# Mutations in a nanobody directed at a carboxymuconolactone decarboxylase family protein

The surface covered by the nanobody lay on a carboxymuconolactone decarboxylase family protein from Thermoplasmata, possibly one domain of it. It comprised several helical stretches and adjoining loops, mixing hydrophobic side chains, charged groups and exposed backbone. All structures here were computed, and every statement about binding was inferred from them without measurement.

Target sequence: MKKDPEQQEEMERRLAEEEKIVGHVPVVHQILSDRPDMLLPNLDVSESMFAGEKVLPHKVKHLIALGAAVAGGSPYCIRAQMENAKMFGATEDEVLEALQIACYMGMTRGQSISFRVFADVFGKEYTE

Starting nanobody: EVQLVESGGGLVQAGGSLRLSCVASGITVGGYAIAWYRQPPGNERDWVATINRERLNYADSVKGRFTVSRDNAKNTLYLQMNSLEPEDTATYYCWDYLVRIWGQGTLVTVSS

Computed backbone of the complex, before any changes:
Amino acid sequence: MKKDPEQQEEMERRLAEEEKIVGHVPVVHQILSDRPDMLLPNLDVSESMFAGEKVLPHKVKHLIALGAAVAGGSPYCIRAQMENAKMFGATEDEVLEALQIACYMGMTRGQSISFRVFADVFGKEYTE
Amino acid sequence: EVQLVESGGGLVQAGGSLRLSCVASGITVGGYAIAWYRQPPGNERDWVATINRERLNYADSVKGRFTVSRDNAKNTLYLQMNSLEPEDTATYYCWDYLVRIWGQGTLVTVSS
Repeated sequence: MKKDPEQQEEMERRLAEEEKIVGHVPVVHQILSDRPDMLLPNLDVSESMFAGEKVLPHKVKHLIALGAAVAGGSPYCIRAQMENAKMFGATEDEVLEALQIACYMGMTRGQSISFRVFADVFGKEYTE
Repeated sequence: EVQLVESGGGLVQAGGSLRLSCVASGITVGGYAIAWYRQPPGNERDWVATINRERLNYADSVKGRFTVSRDNAKNTLYLQMNSLEPEDTATYYCWDYLVRIWGQGTLVTVSS
């Protein structure tokens, strides 16, 4: 597939800026850099949610992202989103509660699936 | 509301020094990347320096002359500018990478 020169140039500009500002280009962005047609929309999606003022307060956005990171089991994302939430004023108690809620959702997913299998194996009938 | 407010600009003679301040509210300075940019008259904004946690990066044109520091208690980022040259004349902005907002800028004029 031939690369669009304008996309290539724009991607290179944004990655160079990321390197200067952040001090590192994340591995995901490095891998996607062969596909500006994929990387540029990725960056735009992130900006559409996190740049500037939107509907949700920034603290809330990052607590939501933290919960999703917990569910996905990514220590890197958990740390990043916890630090972001703290930057926007999330307290220790708020973060801990968000972690507990996220973990609880994982627990109930396991119960919902496994208990139905349990009922089936042991010939128990319950109404939905 | 996240807000960045720059101050400390002014008129200074070549070879002189200035210290710029960027006071943040709604976000804690130093948790993620925050940068200084400058816009010379009639030109585009140029990156000057970044602090990301403990990592500092500087543009080649300012290395050795400019120093970034922060005061977490005041939620303030500083740009110490020494050995100023007329080419340093610009409006200086701070910019937060996570929120992607700019301050209103502070004008620095370096006369020869």

Residues are numbered sequentially along each chain, without an antibody numbering scheme. All mutations were in the nanobody, and each design was built on and compared with the best so far, called the incumbent.

## 1. Val29→Phe

Val29, in CDR1, had no steady contact with the target. Replacing it with phenylalanine was predicted to weaken binding, and the complex could not be modelled with confidence. Interface contacts did not explain this, although a bulky ring might have disturbed the loop's shape.

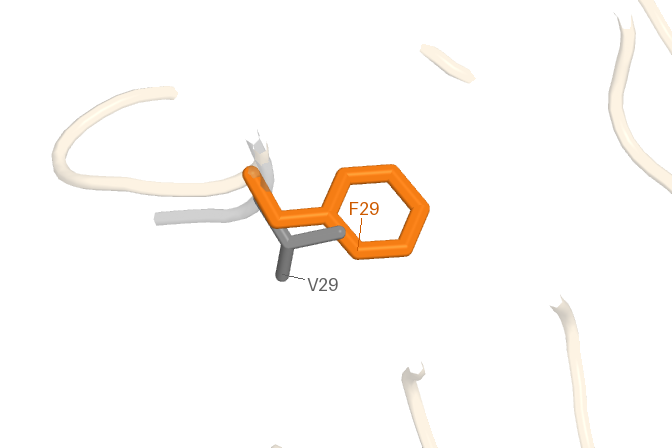
Val29→Phe, with no target residue near enough to draw; close-ups show the old side chain in gray, the new in orange and target residues in blue. The close-ups each come from a single predicted structure, whose polar contacts are dashed; the discussion ignores those that don't recur across predictions.

## 2. Ala33→Met and Asn52→Trp

Ala33 in CDR1 rested against target Ile21, while Asn52 in CDR2 hydrogen-bonded to the backbone of target Val22. Predicted binding was weaker, with no reliable placement of the nanobody. Both side chains grew beside the same target segment, so either could have crowded it.

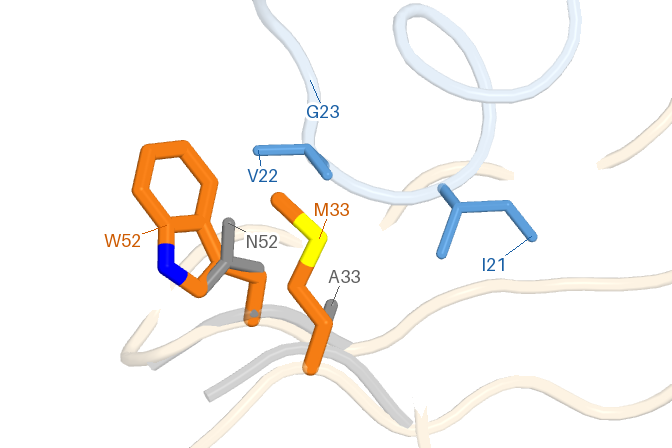
Asn52→Trp and Ala33→Met, laid onto the incumbent's pose, with target Ile21, Val22 and Gly23.

## 3. Ile34→Met and Tyr97→Trp

Ile34 in CDR1 made no persistent target contact, and Tyr97 in CDR3 lay against target Ile21 and Val22. The pair was expected to hurt. The binding geometry became uncertain, and the loss could not be assigned to either mutation.

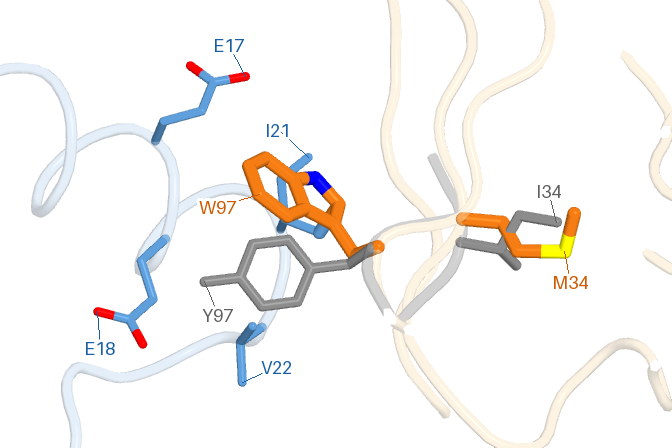
Tyr97→Trp and Ile34→Met, with target Glu17, Glu18, Ile21 and Val22.

## 4. Asn52→Gly and Leu98→Ile

Asn52 bonded to the backbone of target Val22, and Leu98 in CDR3 contacted target Asn84 and Phe88. This design was computed to be unfavorable and yielded no dependable model of the complex. Glycine lacks a hydrogen-bonding side chain and isoleucine branches closer to the backbone than leucine; either difference might have mattered.

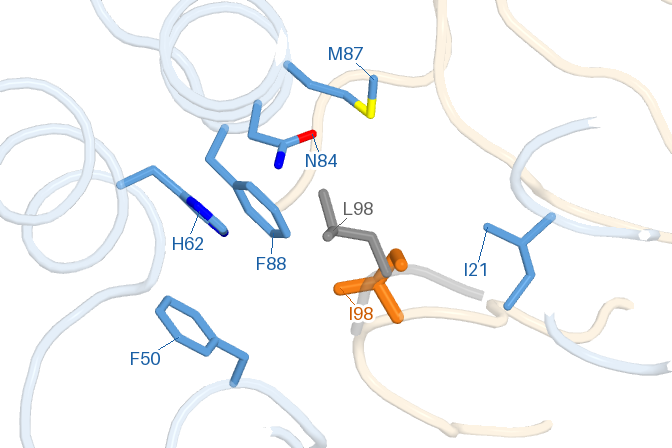
Leu98→Ile, with target Ile21, Phe50, His62, Asn84, Met87 and Phe88.

## 5. Val99→Thr

Val99 in CDR3 formed a backbone-to-backbone hydrogen bond with target Gly52 and packed against target Gly52, His58 and Phe88. Threonine was predicted to strengthen binding, and this design became the incumbent.

Thr99 kept the bond and the His58 and Phe88 contacts, while binder Ile101 took up packing against Gly52. Target Glu17 exchanged a hydrogen bond from binder Tyr37 for a salt bridge with binder Arg100. Threonine preserves valine's shape while adding a hydroxyl, which may have suited this partly polar site.

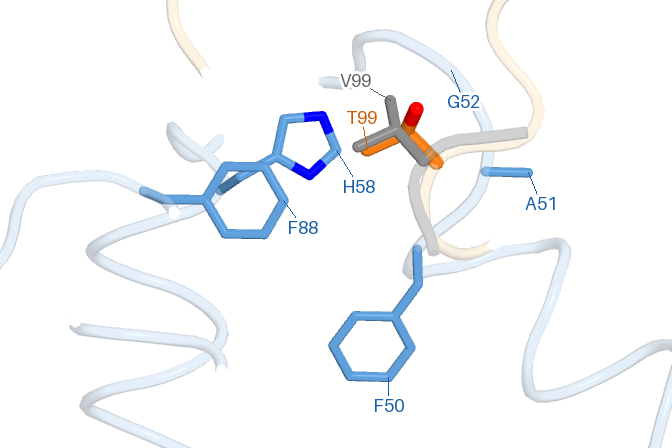
Val99→Thr, with target Phe50, Ala51, Gly52, His58 and Phe88.

## 6. Thr28→Glu and Leu98→Met

Thr28 in CDR1 packed against target Met87 and made two hydrogen bonds to its backbone. Leu98 touched target Asn84, Met87 and Phe88. The result was a predicted gain, and both mutations were carried forward.

Glu28 retained the packing and the backbone-to-backbone bond, gave up the other bond, and formed a salt bridge with target Lys86. Met98 kept leucine's partners. The new charge pair was a plausible cause, though a better fit by the flexible methionine could not be excluded.

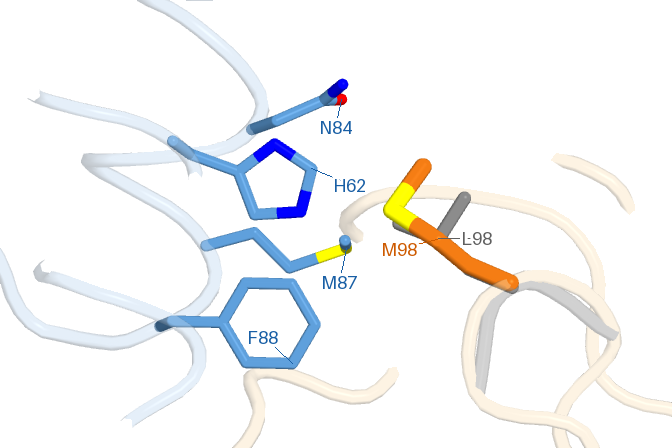
Leu98→Met, with target His62, Asn84, Met87 and Phe88.

## 7. Thr99→Ala

Thr99 sat against target His58 and Phe88, with its backbone bonded to target Gly52. With alanine, predicted binding was much weaker.

The backbone bond and Phe88 contact survived, but the His58 contact did not. Binder Ile101 lost its packing on target Gly52 and Glu53, and binder Val2 lost its bond to Glu53, although binder Thr50 gained one to the target Lys20 backbone. A methyl group was probably too small to seat this part of CDR3.

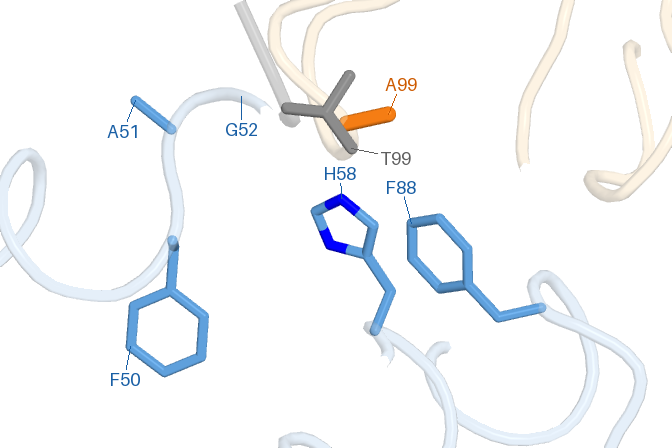
Thr99→Ala, with target Phe50, Ala51, Gly52, His58 and Phe88.

## 8. Ile27→Trp and Arg100→Glu

Ile27 in CDR1 contacted target Met87 and Phe88. Arg100 in CDR3 formed a salt bridge with target Glu47 and leaned on target Ala51. The pair gave a large predicted loss and no trustworthy binding orientation. Charge reversal beside Glu47 would be repulsive, but the bulk of tryptophan could also have been responsible.

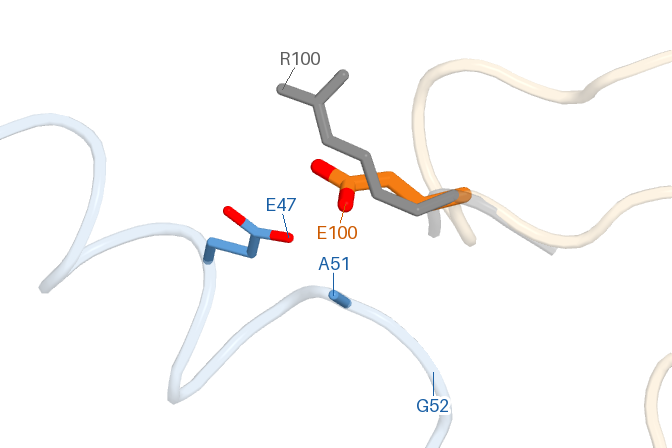
Arg100→Glu, with target Glu47, Ala51 and Gly52.

## 9. Arg55→Tyr and Tyr97→Trp

In the incumbent, Arg55 in CDR2 hydrogen-bonded to the backbone of target Val22, and Tyr97 covered target Ile21 and Val22. Together the mutations were computed to be favorable, and both were retained.

Tyr55 bonded to the backbone of target Lys20 and lay across target Val22 and Gly23. Trp97 added target Glu17 and Glu18 to the earlier contacts. The two rings probably buried more of this helix end. Tyr97→Trp had also appeared in design 3, so the predicted loss there may have reflected Ile34→Met or the different background.

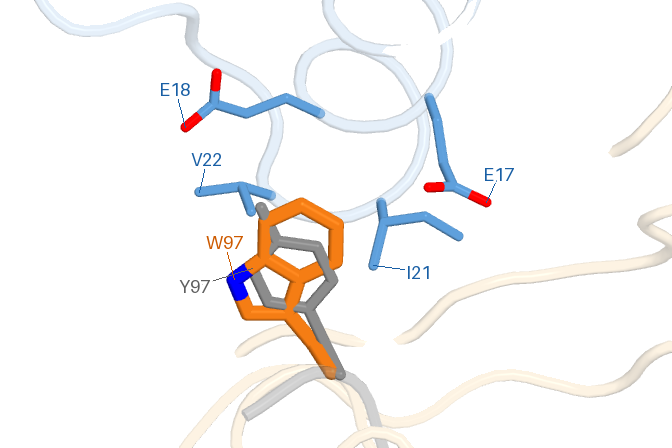
Tyr97→Trp, with target Glu17, Glu18, Ile21 and Val22.

## 10. Thr50→Val and Thr99→Met

Thr50 in CDR2 touched target Ile21, while Thr99 bonded to target Gly52 and contacted target His58 and Phe88. Predicted binding was weaker for this design.

Both replacements kept those contacts, and Met99 also packed against Gly52. However, binder Ile101 left target Gly52 and Glu53, and binder Asn57 lost a bond to the target Lys20 backbone. The longer methionine may have displaced Ile101, or removing the hydroxyl at position 50 may have unsettled CDR2.

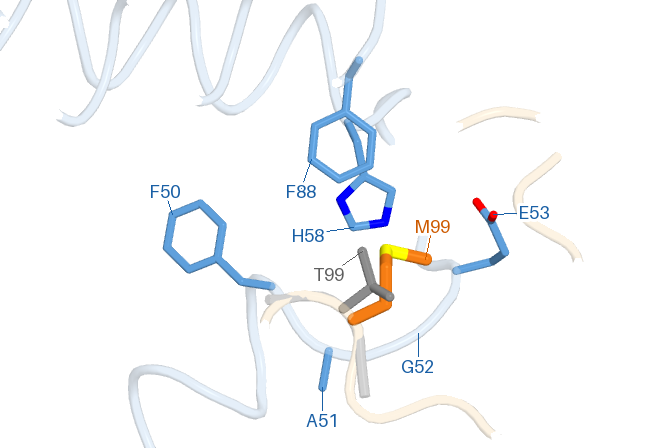
Thr99→Met, with target Phe50, Ala51, Gly52, Glu53, His58 and Phe88.

## 11. Gly26→Met and Trp95→Phe

Gly26 in CDR1 only grazed target Phe88, and Trp95 in CDR3 rested on target Ile21. These mutations were expected to hurt.

Met26 added no real contact, and Phe95 still reached Ile21. Binder Trp47 lost contact with Ile21, binder Ile101 lost target Glu53, and binder Thr50 replaced Asn57 in bonding to the target Lys20 backbone. The smaller ring may have loosened packing around Ile21, though losing glycine's flexibility could also have contributed.

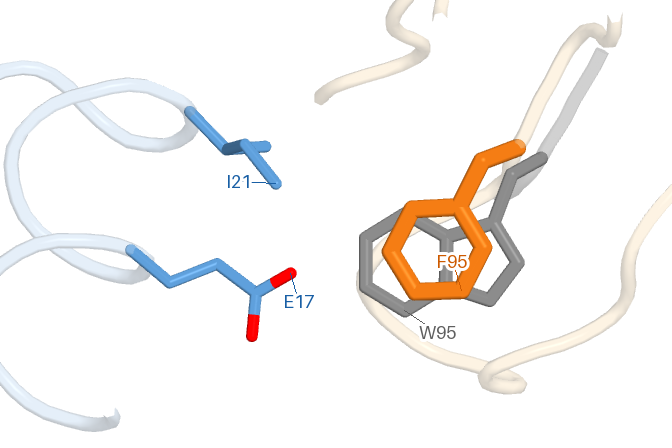
Trp95→Phe, with target Glu17 and Ile21.

## 12. Val29→Ile and Thr50→Asn

Val29 had no regular target partner, and Thr50 packed against target Ile21. Predicted binding was stronger, making this design the incumbent.

Ile29 likewise made no steady contact. Asn50 kept the packing and hydrogen-bonded to the backbones of target Lys20 and Ile21, while a bond from binder Tyr37 to target Glu17 was lost. An amide can satisfy the free carbonyls at a helix end, a likely explanation, although an indirect effect of Ile29 remained possible.

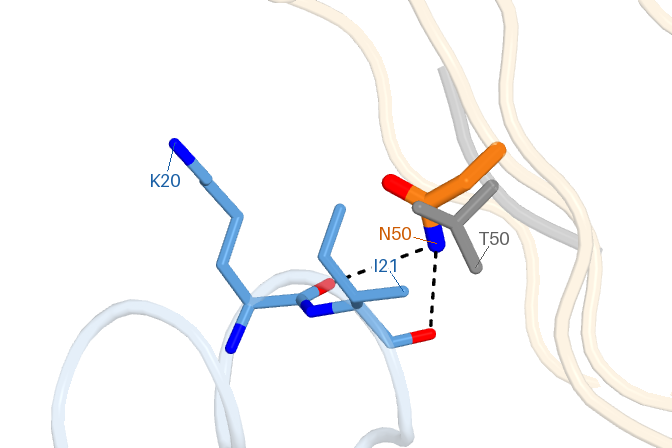
Thr50→Asn, with target Lys20 and Ile21.

## 13. Asn57→Thr

Asn57 in CDR2 hydrogen-bonded to the backbone of target Lys20. Threonine brought a predicted loss.

Thr57 scarcely reached Lys20. Binder Asn50 and Tyr55 also lost their bonds to that residue's backbone, and Tyr55 lost another to the backbone of target Glu19. Asn57 therefore appeared to support a network that the shorter, branched threonine could not maintain.

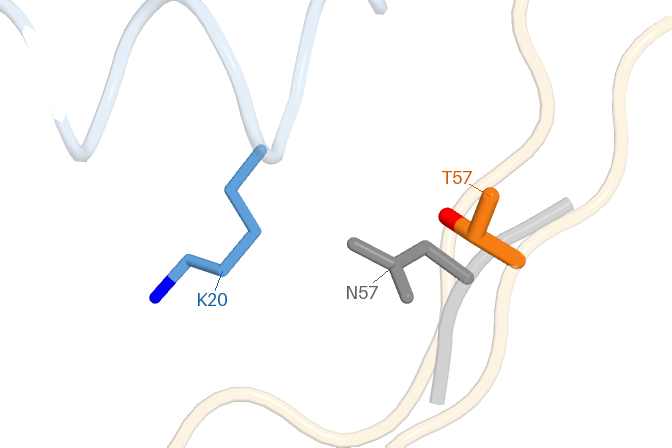
Asn57→Thr, with target Lys20.

## 14. Asn50→Gln and Arg100→Asn

Asn50 bonded to the backbones of target Lys20 and Ile21, and Arg100 paired with target Glu47 and touched target Ala51. The design was computed to be strongly unfavorable, and the nanobody's position was poorly defined. Glutamine may have overshot the backbone groups, and neutral asparagine could not form the salt bridge; the two effects were not separated.

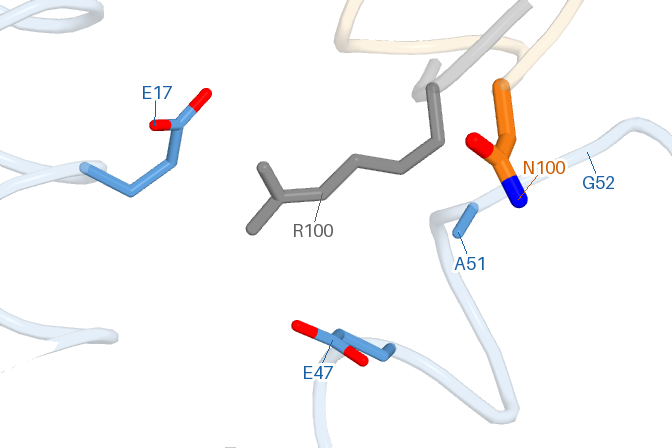
Arg100→Asn, with target Glu17, Glu47, Ala51 and Gly52.

## 15. Tyr32→Asp and Ile101→Leu

Tyr32 in CDR1 contacted target Val22, and Ile101 in CDR3 lay against target Gly52 and Glu53. Predicted binding was essentially unchanged, and the incumbent stayed.

Leu101 kept both contacts, while Asp32 touched target Met87 instead of Val22. Binder Asn52 gained packing on Val22, and binder Trp47 lost contact with target Ile21. Both positions may have been tolerant, or opposing effects may have cancelled.

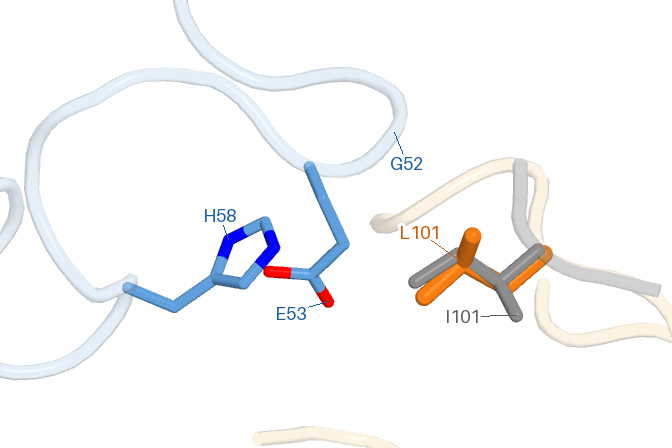
Ile101→Leu, with target Gly52, Glu53 and His58.

## 16. Gly31→Arg

Gly31 in CDR1 made only marginal contact with target Met87. Arginine was predicted to weaken binding sharply, and no credible complex emerged. The long cationic side chain may have lacked room or been repelled by target Lys86, or the loop may have needed glycine's backbone freedom.

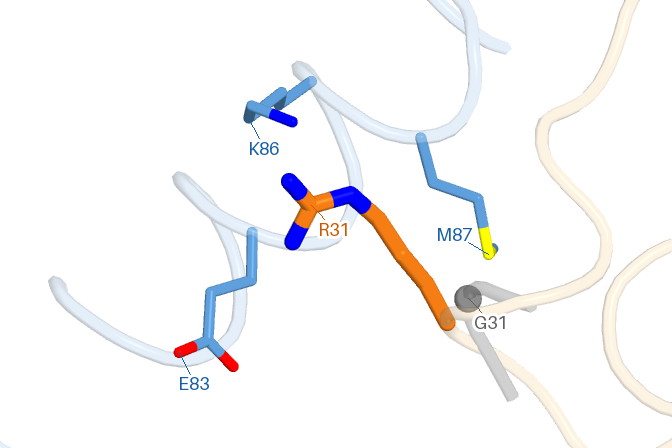
Gly31→Arg, laid onto the incumbent's pose, with target Glu83, Lys86 and Met87.

## 17. Glu28→Thr and Asn52→Tyr

Glu28 formed a salt bridge with target Lys86 and both packed against and bonded to target Met87. Asn52 bonded to the backbone of target Val22. A large predicted loss followed.

Thr28 kept only the backbone bond to Met87, and Tyr52 packed against Val22 without bonding to it. Binder Tyr32 switched from Val22 to Met87, while binder Ala33 and Trp47 lost target Ile21. The missing salt bridge and a ring wedged against Val22 were both plausible causes.

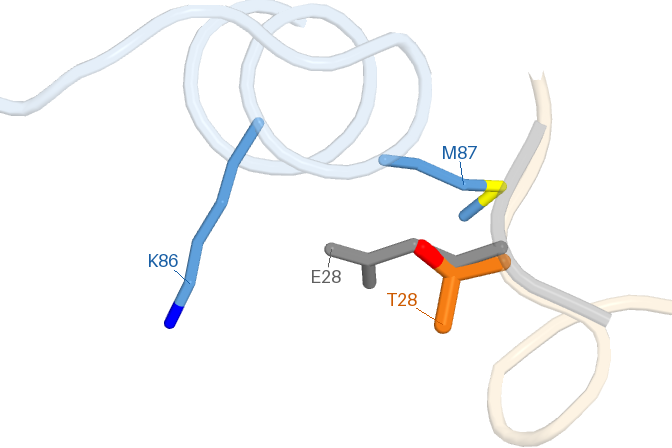
Glu28→Thr, with target Lys86 and Met87.

## 18. Trp97→Arg and Thr99→Ile

Trp97 spanned target Glu17, Glu18, Ile21 and Val22. Thr99 bonded to target Gly52 and contacted target His58 and Phe88. The pair was expected to hurt substantially, and the modelled arrangement was unreliable. Despite the nearby glutamates, arginine may have been a poor substitute for a broad ring, and isoleucine may have been too large or nonpolar.

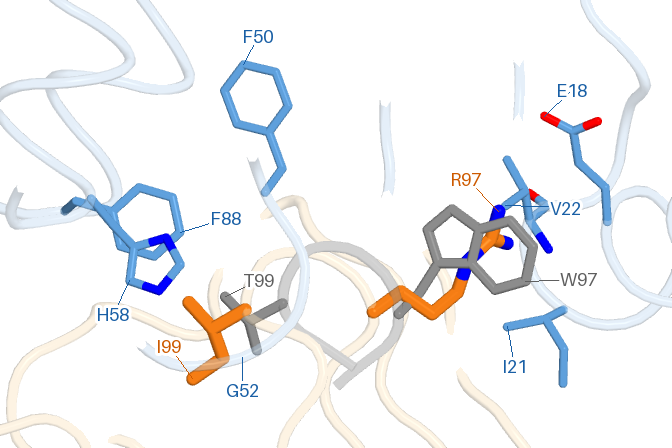
Trp97→Arg and Thr99→Ile, laid onto the incumbent's pose, with target Glu18, Ile21, Val22, Gly52, His58 and Phe88.

## 19. Asn52→Leu

Asn52 contributed a hydrogen bond to the backbone of target Val22. Leucine alone made predicted binding far weaker and left the complex without a well-defined structure. Since leucine is similar in size but nonpolar, the amide probably mattered, consistent with the predicted losses in the designs carrying tryptophan, glycine or tyrosine here.

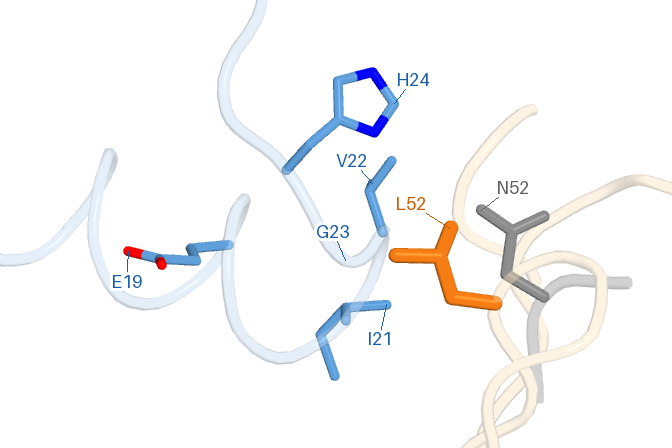
Asn52→Leu, laid onto the incumbent's pose, with target Glu19, Ile21, Val22, Gly23 and His24.

## The final design and the target's preferences

Design 12 was the best overall, carrying Thr28→Glu, Val29→Ile, Thr50→Asn, Arg55→Tyr, Tyr97→Trp, Leu98→Met and Val99→Thr. Its predicted binding was much stronger than that of the starting nanobody, although the interface was modelled with only moderate confidence.

Final nanobody: EVQLVESGGGLVQAGGSLRLSCVASGIEIGGYAIAWYRQPPGNERDWVANINREYLNYADSVKGRFTVSRDNAKNTLYLQMNSLEPEDTATYYCWDWMTRIWGQGTLVTVSS

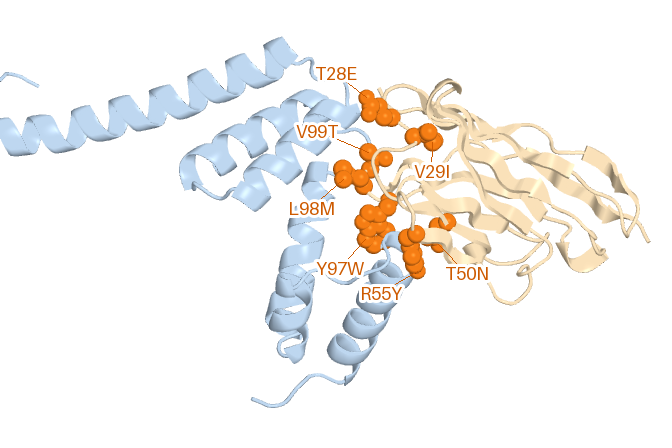
The final complex, with the target in pale blue, the nanobody in pale orange and side chains that differ from the start as orange spheres.

At the target helix end from Glu17 to Gly23, the predictions favored aromatic cover combined with hydrogen bonds to the backbone. Binder Trp47, Trp95 and Trp97, with the small Ala33, enclosed target Ile21. Asparagines at binder positions 50, 52 and 57, together with Tyr55, engaged the backbone. Single mutations supported Asn52 and Asn57 directly.

Around target Met87 and Phe88, the preferred design offered hydrophobic side chains at binder positions 27 and 98. Beside target Gly52 and His58, position 99 did best with threonine, which was favored over both valine and alanine. Binder Glu28 and Arg100 complemented target Lys86 and Glu47, although the evidence for these charges came only from paired mutations.

The predictions argued against phenylalanine at binder position 29, arginine at 31, alanine at 99 and replacement of the backbone-bonding asparagines. Less directly, they disfavored added bulk at positions 27, 33 and 99, a smaller ring at 95, and loss of the positive charge at 100.